The binder, an antibody Fv with a heavy and a light chain, covered a mixed surface on a DUF4833 domain-containing protein from Flavobacterium. Strands supplied a greasy patch of aliphatic and aromatic side chains, broken by a few acidic ones. Beside it, a short helix and the loops around it offered a phenylalanine, a leucine, and both acidic and basic residues. The heavy chain lay mostly over the strands, and the light chain mostly over the helix and loops.

Every pose and every effect on binding described here was computed by a structure prediction model that scores interfaces; nothing was measured.

Target sequence: MAQKDCNAYRNGKFKLVDAASKTTYLIERKGKLQTESIVGTSDKLDFIVNWIDDCTYSLTPTPKTQEFLKSDLVVYTKIIGINAKELVLVTYIKDVPNSEIEMKVQIID

Starting design, heavy and light chains: VH: QVQLVQSGGGLVKPGGSLRLSCAASGFTYYQASMSWIRQAPGKGLEWVSDIEVLSGKTEYADFVKGRLTISRDNVKNSMYLHMNSLRVEDTAVYYCARGVEFLTVWGQGTLVTVSA VL: EIVMTQSPGTLSLSPGETATLSCRASQMIKSSFFAWYQQRRGQAPRLLIYGASSRYTDTPDRFRGSGSGTDFILTISRLEPEDFAVYYCQYDYGYPYTFGQGTKLEIK

Structure prediction before any mutation:
């Protein structure tokens, strides 16, 4: 697993599939914008991306996303694993214990 | 098909305790919230409690504060309702559900009966 | 606390007819946080309409949501046997989250 080439994924499309519910979450990162959505709905969550280091970025909800989520929380995501087909991500809230969530997302071409 | 698997219900005496469980396979989306909704026999839906998956922030209906506690375990992709000091009026089917804003995934329901 | 009041309590119709279900909020609410759920007998509820008028995945196009402010309508055209169920409205912007008391749609 090549964790050191995180720069290749500053842009890209990814998906998280919850096989039990058959719910697919799409994540598209392009420049300073990340859009997250559920396949089959019209709702989109937009975030401003700010890279802290090569493998860590913050997501700040846009005003529209803040209204939808009823939250202005800034979340941090670290890429902790990379292979040809997937990224392993840890998302957390800075300085909040027990906030970490690990997710495996598939890389979409 | 059932997308969230619930367990832990049953018959209990007033003043007793139960723990309800709600589990799913796979990964939980970090922006999700998880909820408990109850339905007394022949009655409508009543919101009980919410937890945000990432932050762990909780909300409770006024009628259950101090007696019921929601929690989650992100490693097990599970949510729990810890029920204490149960009363006859807590008799209901308890549903777990999750979603980002709206409840798009529901469990099958678990019956809790509180009777002397 | 915002109270959601549904009317009628029970609506008796035949297959093929059109049902009109009302939900009234006790004060102005944000339509984007309003939803309709269906509960068939012996089943868990399921989401039908979100954001007042958007159909969720697998909701047939005979289900139409409308309204804003305090008054919301669910219209079900060409009723099918599986549509005879209980319908709940919900608002989930502010605390506490509330459901309406339900409208039972039953076969005449």
């Amino acid at each position: 697993m090549a964790q050191k080439d995180c720069n290749a994924y500053r842009n890209g499309k990814f998906k998280l599939v919850d096989a039990a519910s058959k719910t697919t979450y799409l994540i598209e990162r392009k420049g300073k914008l990340q859009t997250e959505s559920i396949v089959g709905t019209s709702d989109k969550l937009d975030f401003i991306v700010n890279w802290i280091d090569d493998c860590t970025y913050s997501l700040t909800p846009t005003p529209k996303t803040q209204e939808f989520l009823k939250s202005d929380l800034v979340v941090y995501t670290k890429i902790i694993g990379i292979n040809a087909k997937e990224l392993v991500l840890v998302t957390y809230i800075k300085d909040v214990p027990n906030s970490e969530i690990e997710m495996k997302v598939q890389i979409i071409d | 098909q059932v997308q969230l698997v619930q367990s832990g219900g049953g018959l209990v005496k007033p003043g007793g305790s139960l723990r309800l469980s709600c589990a799913a396979s796979g990964f939980t989306y970090y922006q999700a919230s998880m909820s408990w909704i109850r339905q007394a026999p022949g009655k409508g839906l009543e919101w009980v409690s919410d937890i945000e998956v990432l932050s762990g922030k909780t909300e409770y209906a006024d009628f259950v504060k101090g007696r019921l506690t929601i929690s989650r375990d992100n490693v097990k992709n599970s949510m729990y309702l810890h029920m204490n000091s149960l009363r006859v009026e807590d008799t209901a089917v308890y549903y777990c559900a999750r979603g980002v804003e709206f409840l798009t995934v529901w469990g099958q329901g678990t019956l809790v009966t509180v009777s002397a | 606390e915002i109270v959601m009041t549904q009317s009628p309590g029970t609506l008796s119709l035949s297959p093929g007819e059109t049902a009109t279900l009302s939900c009234r909020a006790s004060q102005m609410i944000k339509s984007s946080f309003f939803a309709w759920y269906q509960q068939r007998r012996g089943q868990a509820p399921r989401l039908l309409i979100y954001g007042a008028s958007s159909r969720y995945t697998d909701t047939p196009d005979r289900f139409r949501g409308s309204g804003s402010g305090t008054d919301f309508i669910l219209t079900i055209s060409r009723l099918e046997p599986e549509d005879f169920a209980v319908y709940y409205c919900q608002y989930d912007y502010g605390y506490p989250y509330t459901f309406g008391q339900g409208t039972k749609l039953e076969i005449k």

Numbering is sequential along each chain, not an antibody scheme. Binder residues are marked heavy or light; the rest belong to the target. Each round was compared with the reference, the best design up to that point.

## Round 1: heavy Tyr30Phe + heavy Glu101Val

This pair was far inferior to the reference by the score, and the starting design remained the reference. In CDR-H1, heavy Tyr30 had hydrogen-bonded to target Glu36 and rested against Thr91 and Met103. In CDR-H3, heavy Glu101 had formed a salt bridge with Lys70 and touched Phe68. The model gave no trustworthy placement for the variant, so its contacts cannot explain the drop. Phenylalanine lacks the hydroxyl that tyrosine can use with Glu36, which may have contributed, but the two substitutions were not separated.

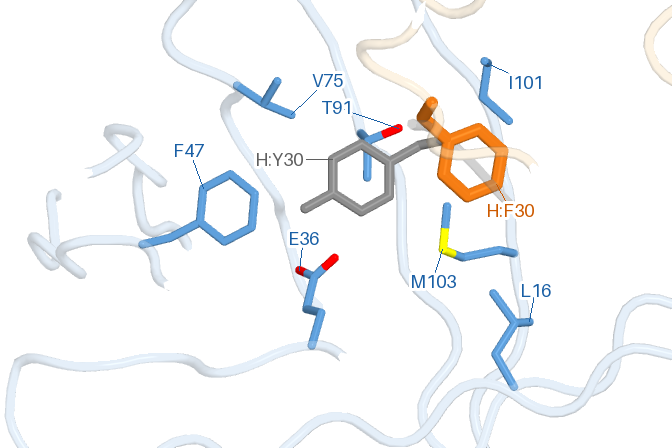
Heavy Tyr30Phe in close-up, with the old side chain gray, the new one orange, and target residues including Glu36, Thr91 and Met103 blue. Each close-up shows one of several predicted models, with close polar atoms joined by dashes; the text follows the consensus of the predictions, so the two can differ.

## Round 2: heavy Val105Phe

By the score this substitution was far inferior, and the reference did not change. Heavy Val105, near the end of CDR-H3, had sat against target Ser21. The variant had no reliable pose to read contacts from. One plausible reason is size: phenylalanine is much bulkier than valine, and this spot may have had little room for it.

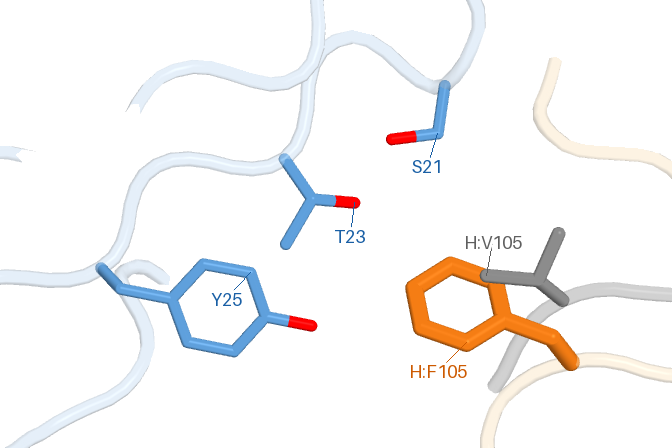
Heavy Val105Phe in close-up, with target residues Ser21, Thr23 and Tyr25.

## Round 3: heavy Phe102Arg

The arginine variant was superior by the score and became the new reference. Heavy Phe102, in CDR-H3, had made no lasting contact with the target. Heavy Arg102 formed a salt bridge with Asp43 and lay against Phe68, while heavy Gln31 came to rest on Leu45. The likely gain was a positive charge facing an acidic residue, where the phenylalanine had been idle.

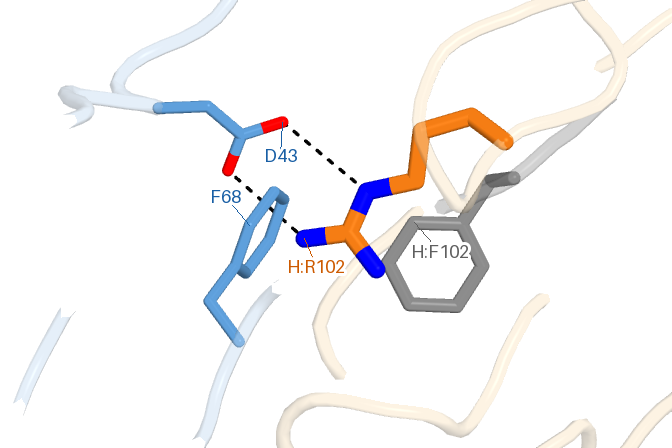
Heavy Phe102Arg in close-up, with target residues Asp43 and Phe68.

## Round 4: heavy Gln31Leu + heavy Ser33Arg

Together these CDR-H1 substitutions were superior by the score, and both were carried into the reference. Heavy Gln31 had touched target Leu45; heavy Leu31 sat against Phe47 and Leu69 instead. Heavy Ser33 had made no steady contact, and heavy Arg33 ended up near Lys70, a pairing of like charges that would not be expected to help. The contacts therefore point to a greasy side chain meeting greasy neighbors at position 31, though neither substitution was tested alone.

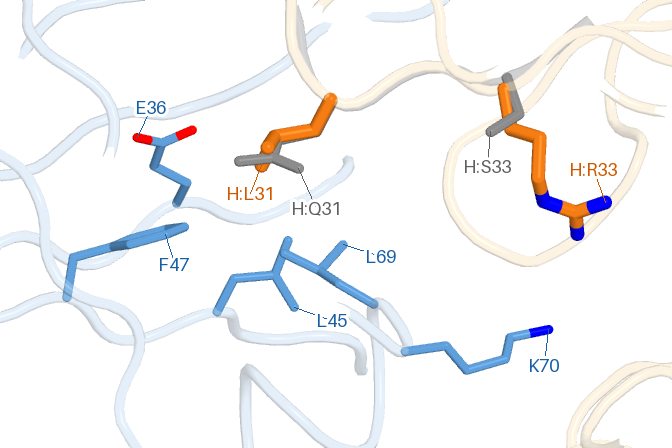
Heavy Gln31Leu and heavy Ser33Arg in close-up, with target residues including Phe47, Leu69 and Lys70.

## Round 5: heavy Phe27Val + heavy Leu31Pro

This CDR-H1 pair scored far inferior, so the reference stood. Heavy Phe27 had rested on target Glu102, Met103 and Lys104, whereas heavy Val27 made only a glancing contact with Asp18. Heavy Pro31 kept Leu69 but lost Phe47. Neighboring heavy Tyr30 also lost its packing against Glu36, Thr91 and Met103. A new salt bridge from light Asp92 to Lys70 did not make up for this. Both new side chains were smaller and covered less of the target, but their shares of the loss could not be told apart.

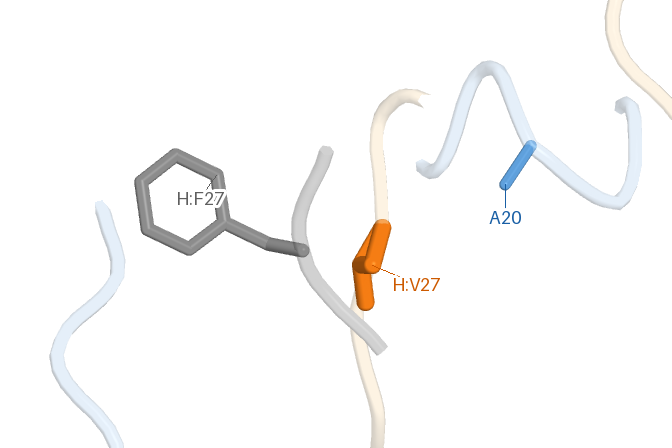
Heavy Phe27Val in close-up, with the old binder laid onto the new pose and target residue Ala20 shown.

## Round 6: heavy Leu54Asp + heavy Arg102Lys

The double variant was far inferior by the score and was not kept. Heavy Leu54, in CDR-H2, had been buried among target Val75, Thr91, Ile93 and Ile101. Heavy Arg102 had held its salt bridge with Asp43 and its contact with Phe68. No dependable pose came back for the variant. A charged aspartate is a poor match for such a greasy pocket, which probably hurt; the effect of the lysine, which keeps the positive charge, remained unknown.

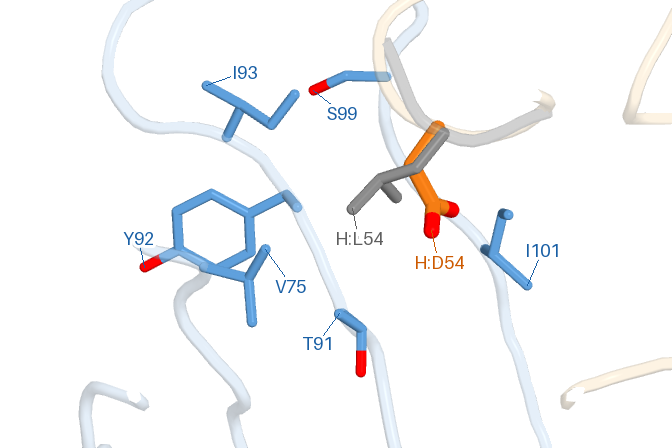
Heavy Leu54Asp in close-up, with the variant laid onto the earlier design's pose and target residues including Val75, Ile93 and Ile101.

## Round 7: light Tyr93Gly

Glycine at this CDR-L3 position was inferior by the score, and the reference was unchanged. Light Tyr93 had lain against target Lys70, and light Gly93 hardly reached it. Heavy Gln3 picked up a contact with Ala20. The simplest reading is that glycine, with no side chain, left part of the Lys70 contact empty.

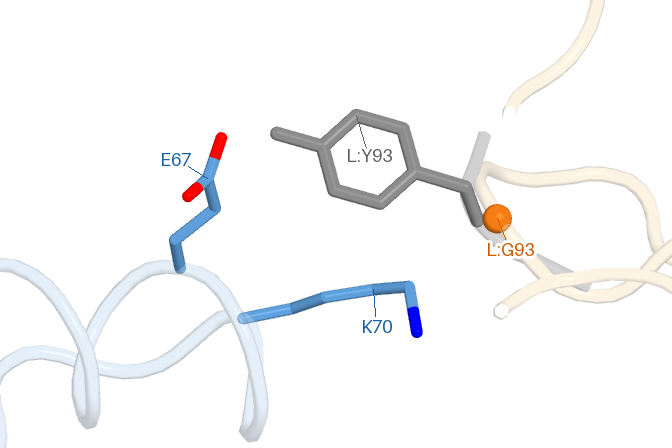
Light Tyr93Gly in close-up, with target residues Glu67 and Lys70.

## Round 8: heavy Arg102Tyr + light Ser32Asn

This pair was inferior by the score, and the reference stayed in place. Heavy Arg102 lost both its salt bridge with target Asp43 and its contact with Phe68; heavy Tyr102 only grazed Asp43. Light residue 32, in CDR-L1, made no steady contact before or after. Heavy Phe27 moved from Glu102 and Lys104 to Leu16 and Asp18, and heavy Val100 left Ile38. The missing positive charge opposite Asp43 is the likeliest cause, although the pair was not split.

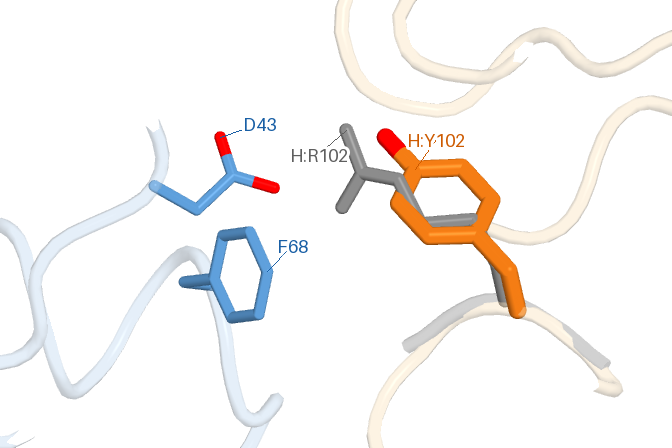
Heavy Arg102Tyr in close-up, with target residues Asp43 and Phe68.

## Round 9: light Tyr93Ile

Isoleucine at light position 93 was far inferior by the score, and the reference held. Light Tyr93 had rested on target Lys70; light Ile93 turned up against Val96. Heavy Arg102 lost its contacts with Asp43 and Phe68, and light Tyr97 lost a hydrogen bond to Lys70. Isoleucine is greasy but lacks tyrosine's aromatic ring and hydroxyl, and it seemingly could not hold the original arrangement.

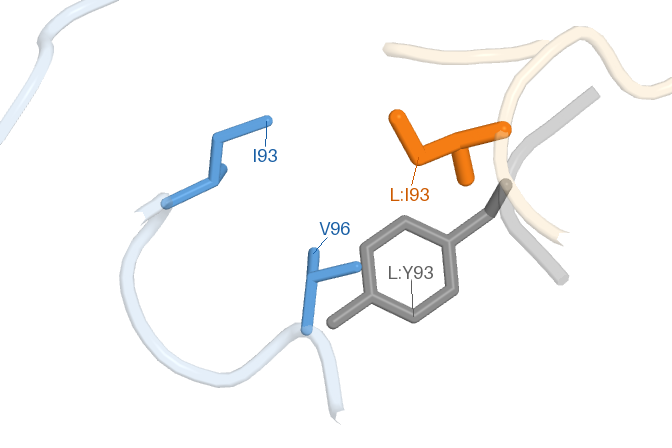
Light Tyr93Ile in close-up, with the old binder laid onto the new pose and target residues Ile93 and Val96.

## Round 10: heavy Glu101Leu

Leucine in CDR-H3 was superior by the score and joined the reference. Heavy Glu101 gave up its salt bridge with target Lys70, but heavy Leu101 kept Phe68 and added Leu45 and Asp43. Around it, light Tyr93 exchanged its contact with Lys70 for a hydrogen bond to Glu67, light Ser32 reached Phe68, and heavy Val100 reached Tyr25. Heavy Arg102 kept its salt bridge but left Phe68, and light Tyr97 lost a hydrogen bond to Lys70. The greasy match with Leu45 and Phe68 was apparently worth more than the lost charge pair.

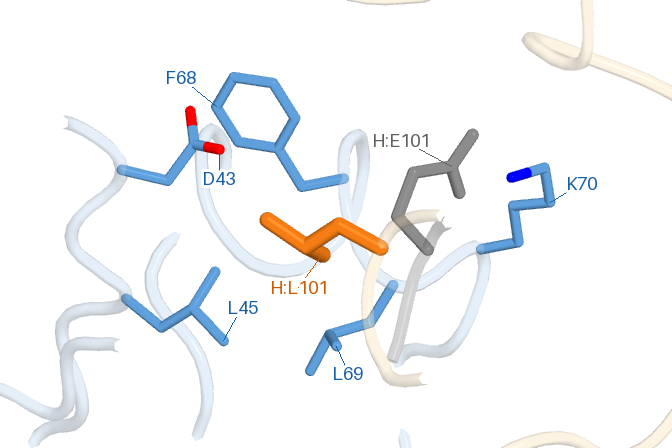
Heavy Glu101Leu in close-up, with target residues Asp43, Leu45, Phe68, Leu69 and Lys70.

## Round 11: light Tyr97Leu

This CDR-L3 substitution was level with the reference by the score and was not carried forward. Light Tyr97 had rested against target Lys70, which light Leu97 scarcely met. Light Asp92 replaced its backbone hydrogen bond to Lys70 with a salt bridge, and the backbone of light Gly94 formed a hydrogen bond there. These nearby contacts may have offset the loss, even with heavy Arg33 again close to Lys70.

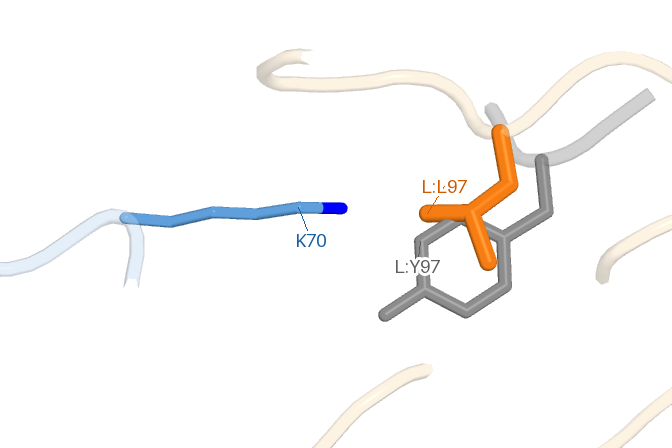
Light Tyr97Leu in close-up, with target residue Lys70.

## Round 12: heavy Leu31Pro

Tested alone, proline at this CDR-H1 position was inferior by the score, and the reference was kept. Heavy Leu31 had sat against target Phe47, and heavy Pro31 made no lasting contact. Heavy Tyr30 also lost its hydrogen bond to Glu36 and its packing against Glu36 and Met103, while light Asp92 gained a salt bridge with Lys70. The smaller proline probably cost greasy contact. The result also suggests that proline contributed to the drop in round 5.

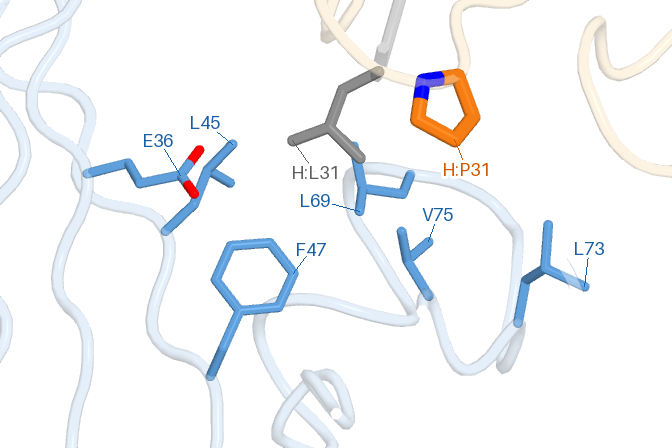
Heavy Leu31Pro in close-up, with target residues including Glu36, Phe47 and Leu69.

## Round 13: heavy Ala32Asp + heavy Leu54Ile

This pair was superior by the score, and both substitutions entered the reference. Heavy residue 32, in CDR-H1, had no steady contact either way. Heavy Ile54 kept all of leucine's contacts, with target Val75, Thr91, Ile93 and Ile101, and added Tyr92 and Ser99. Elsewhere, heavy Phe27 reached Val17, heavy Thr28 hydrogen-bonded to the backbone of Glu102, and heavy Glu52 hydrogen-bonded to Ser71. The contacts point to the greasy fit of isoleucine, but a contribution from heavy Asp32 was not ruled out.

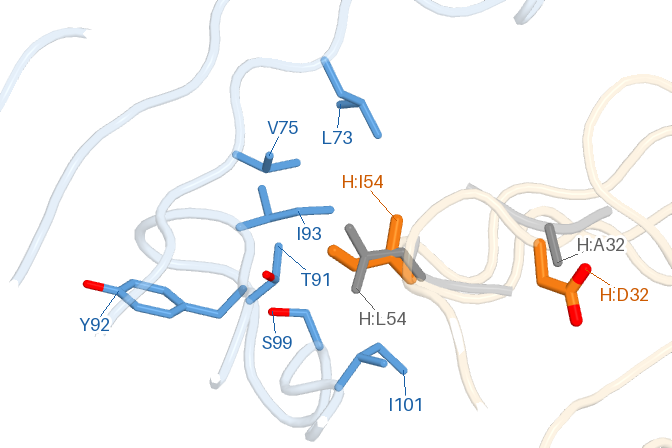
Heavy Leu54Ile and heavy Ala32Asp in close-up, with target residues including Val75, Tyr92, Ser99 and Ile101.

## Round 14: heavy Tyr30Arg + heavy Ser55Thr

The pair was inferior by the score and was dropped. Heavy Arg30 replaced tyrosine's hydrogen bond to target Glu36 with a salt bridge and kept Thr91 and Met103, but it lost Val75 and Ile101. In CDR-H2, heavy Thr55 settled on Ile93, which serine had only brushed. The hydrogen bonds from heavy Thr28 and heavy Glu52 disappeared, as did heavy Gln3's contact with Ala20. A charge pair with Glu36 apparently did not replace tyrosine's broader aromatic contact, though the threonine's share is unknown.

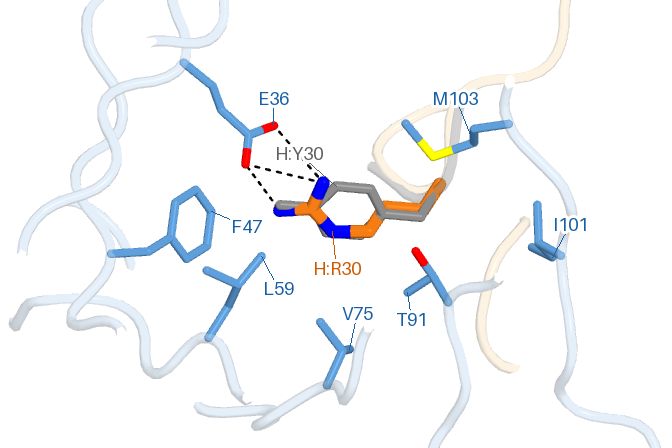
Heavy Tyr30Arg in close-up, with target residues including Glu36, Val75, Thr91, Ile101 and Met103.

## Round 15: light Tyr56Phe

Phenylalanine in CDR-L2 matched the reference by the score and was not adopted. Light Tyr56 had hydrogen-bonded to target Thr23; light Phe56 only skimmed Ser21 and Thr23. Hydrogen bonds from heavy Thr28 and light Tyr93 were lost, while light Tyr97 gained one to Lys70. The contacts alone do not explain why the score held steady.

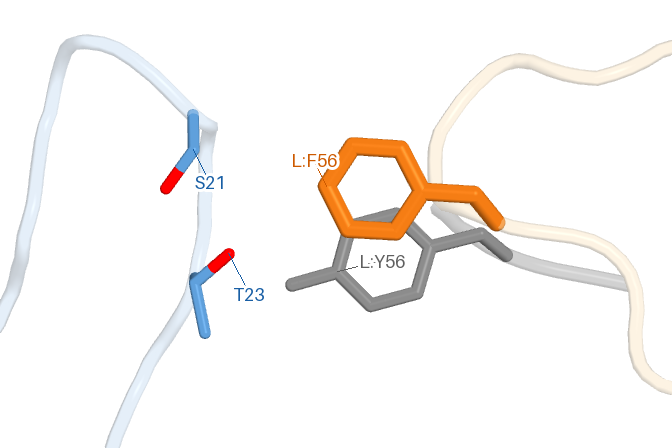
Light Tyr56Phe in close-up, with target residues Ser21 and Thr23.

## The final design

The reference set in round 13 was the overall best, and it was far superior to the starting design by the score. It carried heavy Gln31Leu, Ala32Asp, Ser33Arg, Leu54Ile, Glu101Leu and Phe102Arg; the light chain was unchanged.

Final design, heavy and light chains: VH: QVQLVQSGGGLVKPGGSLRLSCAASGFTYYLDRMSWIRQAPGKGLEWVSDIEVISGKTEYADFVKGRLTISRDNVKNSMYLHMNSLRVEDTAVYYCARGVLRLTVWGQGTLVTVSA VL: EIVMTQSPGTLSLSPGETATLSCRASQMIKSSFFAWYQQRRGQAPRLLIYGASSRYTDTPDRFRGSGSGTDFILTISRLEPEDFAVYYCQYDYGYPYTFGQGTKLEIK

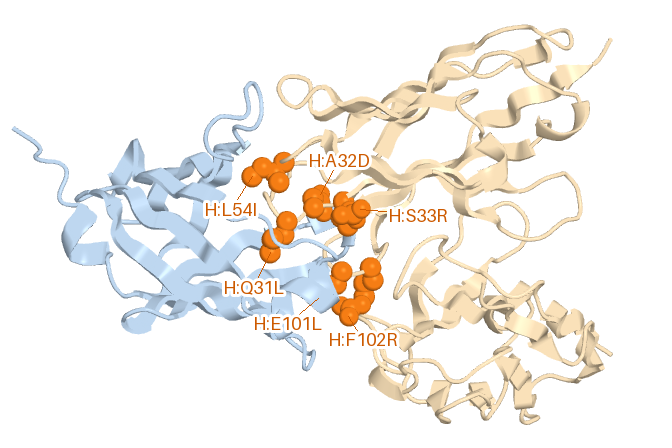
The whole final complex, with the target pale blue, the binder pale orange, and side chains that differ from the start shown as orange spheres.

## What this target wants from a binder

The predictions favored a greasy heavy-chain core. Position 54 suited a branched aliphatic side chain among Val75, Ile93 and Ile101, and the one charged variant there fell far behind, albeit alongside a second substitution. Position 31 favored leucine near Phe47 and Leu69; proline did worse even alone. Position 101 favored leucine against Leu45 and Phe68 over a salt bridge with Lys70.

Polar and charged groups were favored where the target offered a partner. Arginine at heavy 102 paired with Asp43, and both replacements tried there lost ground, each in company with another substitution. Tyrosine at heavy 30 combined a hydrogen bond to Glu36 with wide contact; phenylalanine and arginine both did worse, again in pairs.

On the light chain, tyrosine at position 93 was favored near Glu67 and Lys70, since glycine and isoleucine each scored lower alone. Positions 56 and 97 looked tolerant of the single change tried at each.

The predictions advise against extra bulk at heavy 105 and, more tentatively, against trimming heavy Phe27. The roles of heavy Asp32 and Arg33 remain open, because neither was tested alone.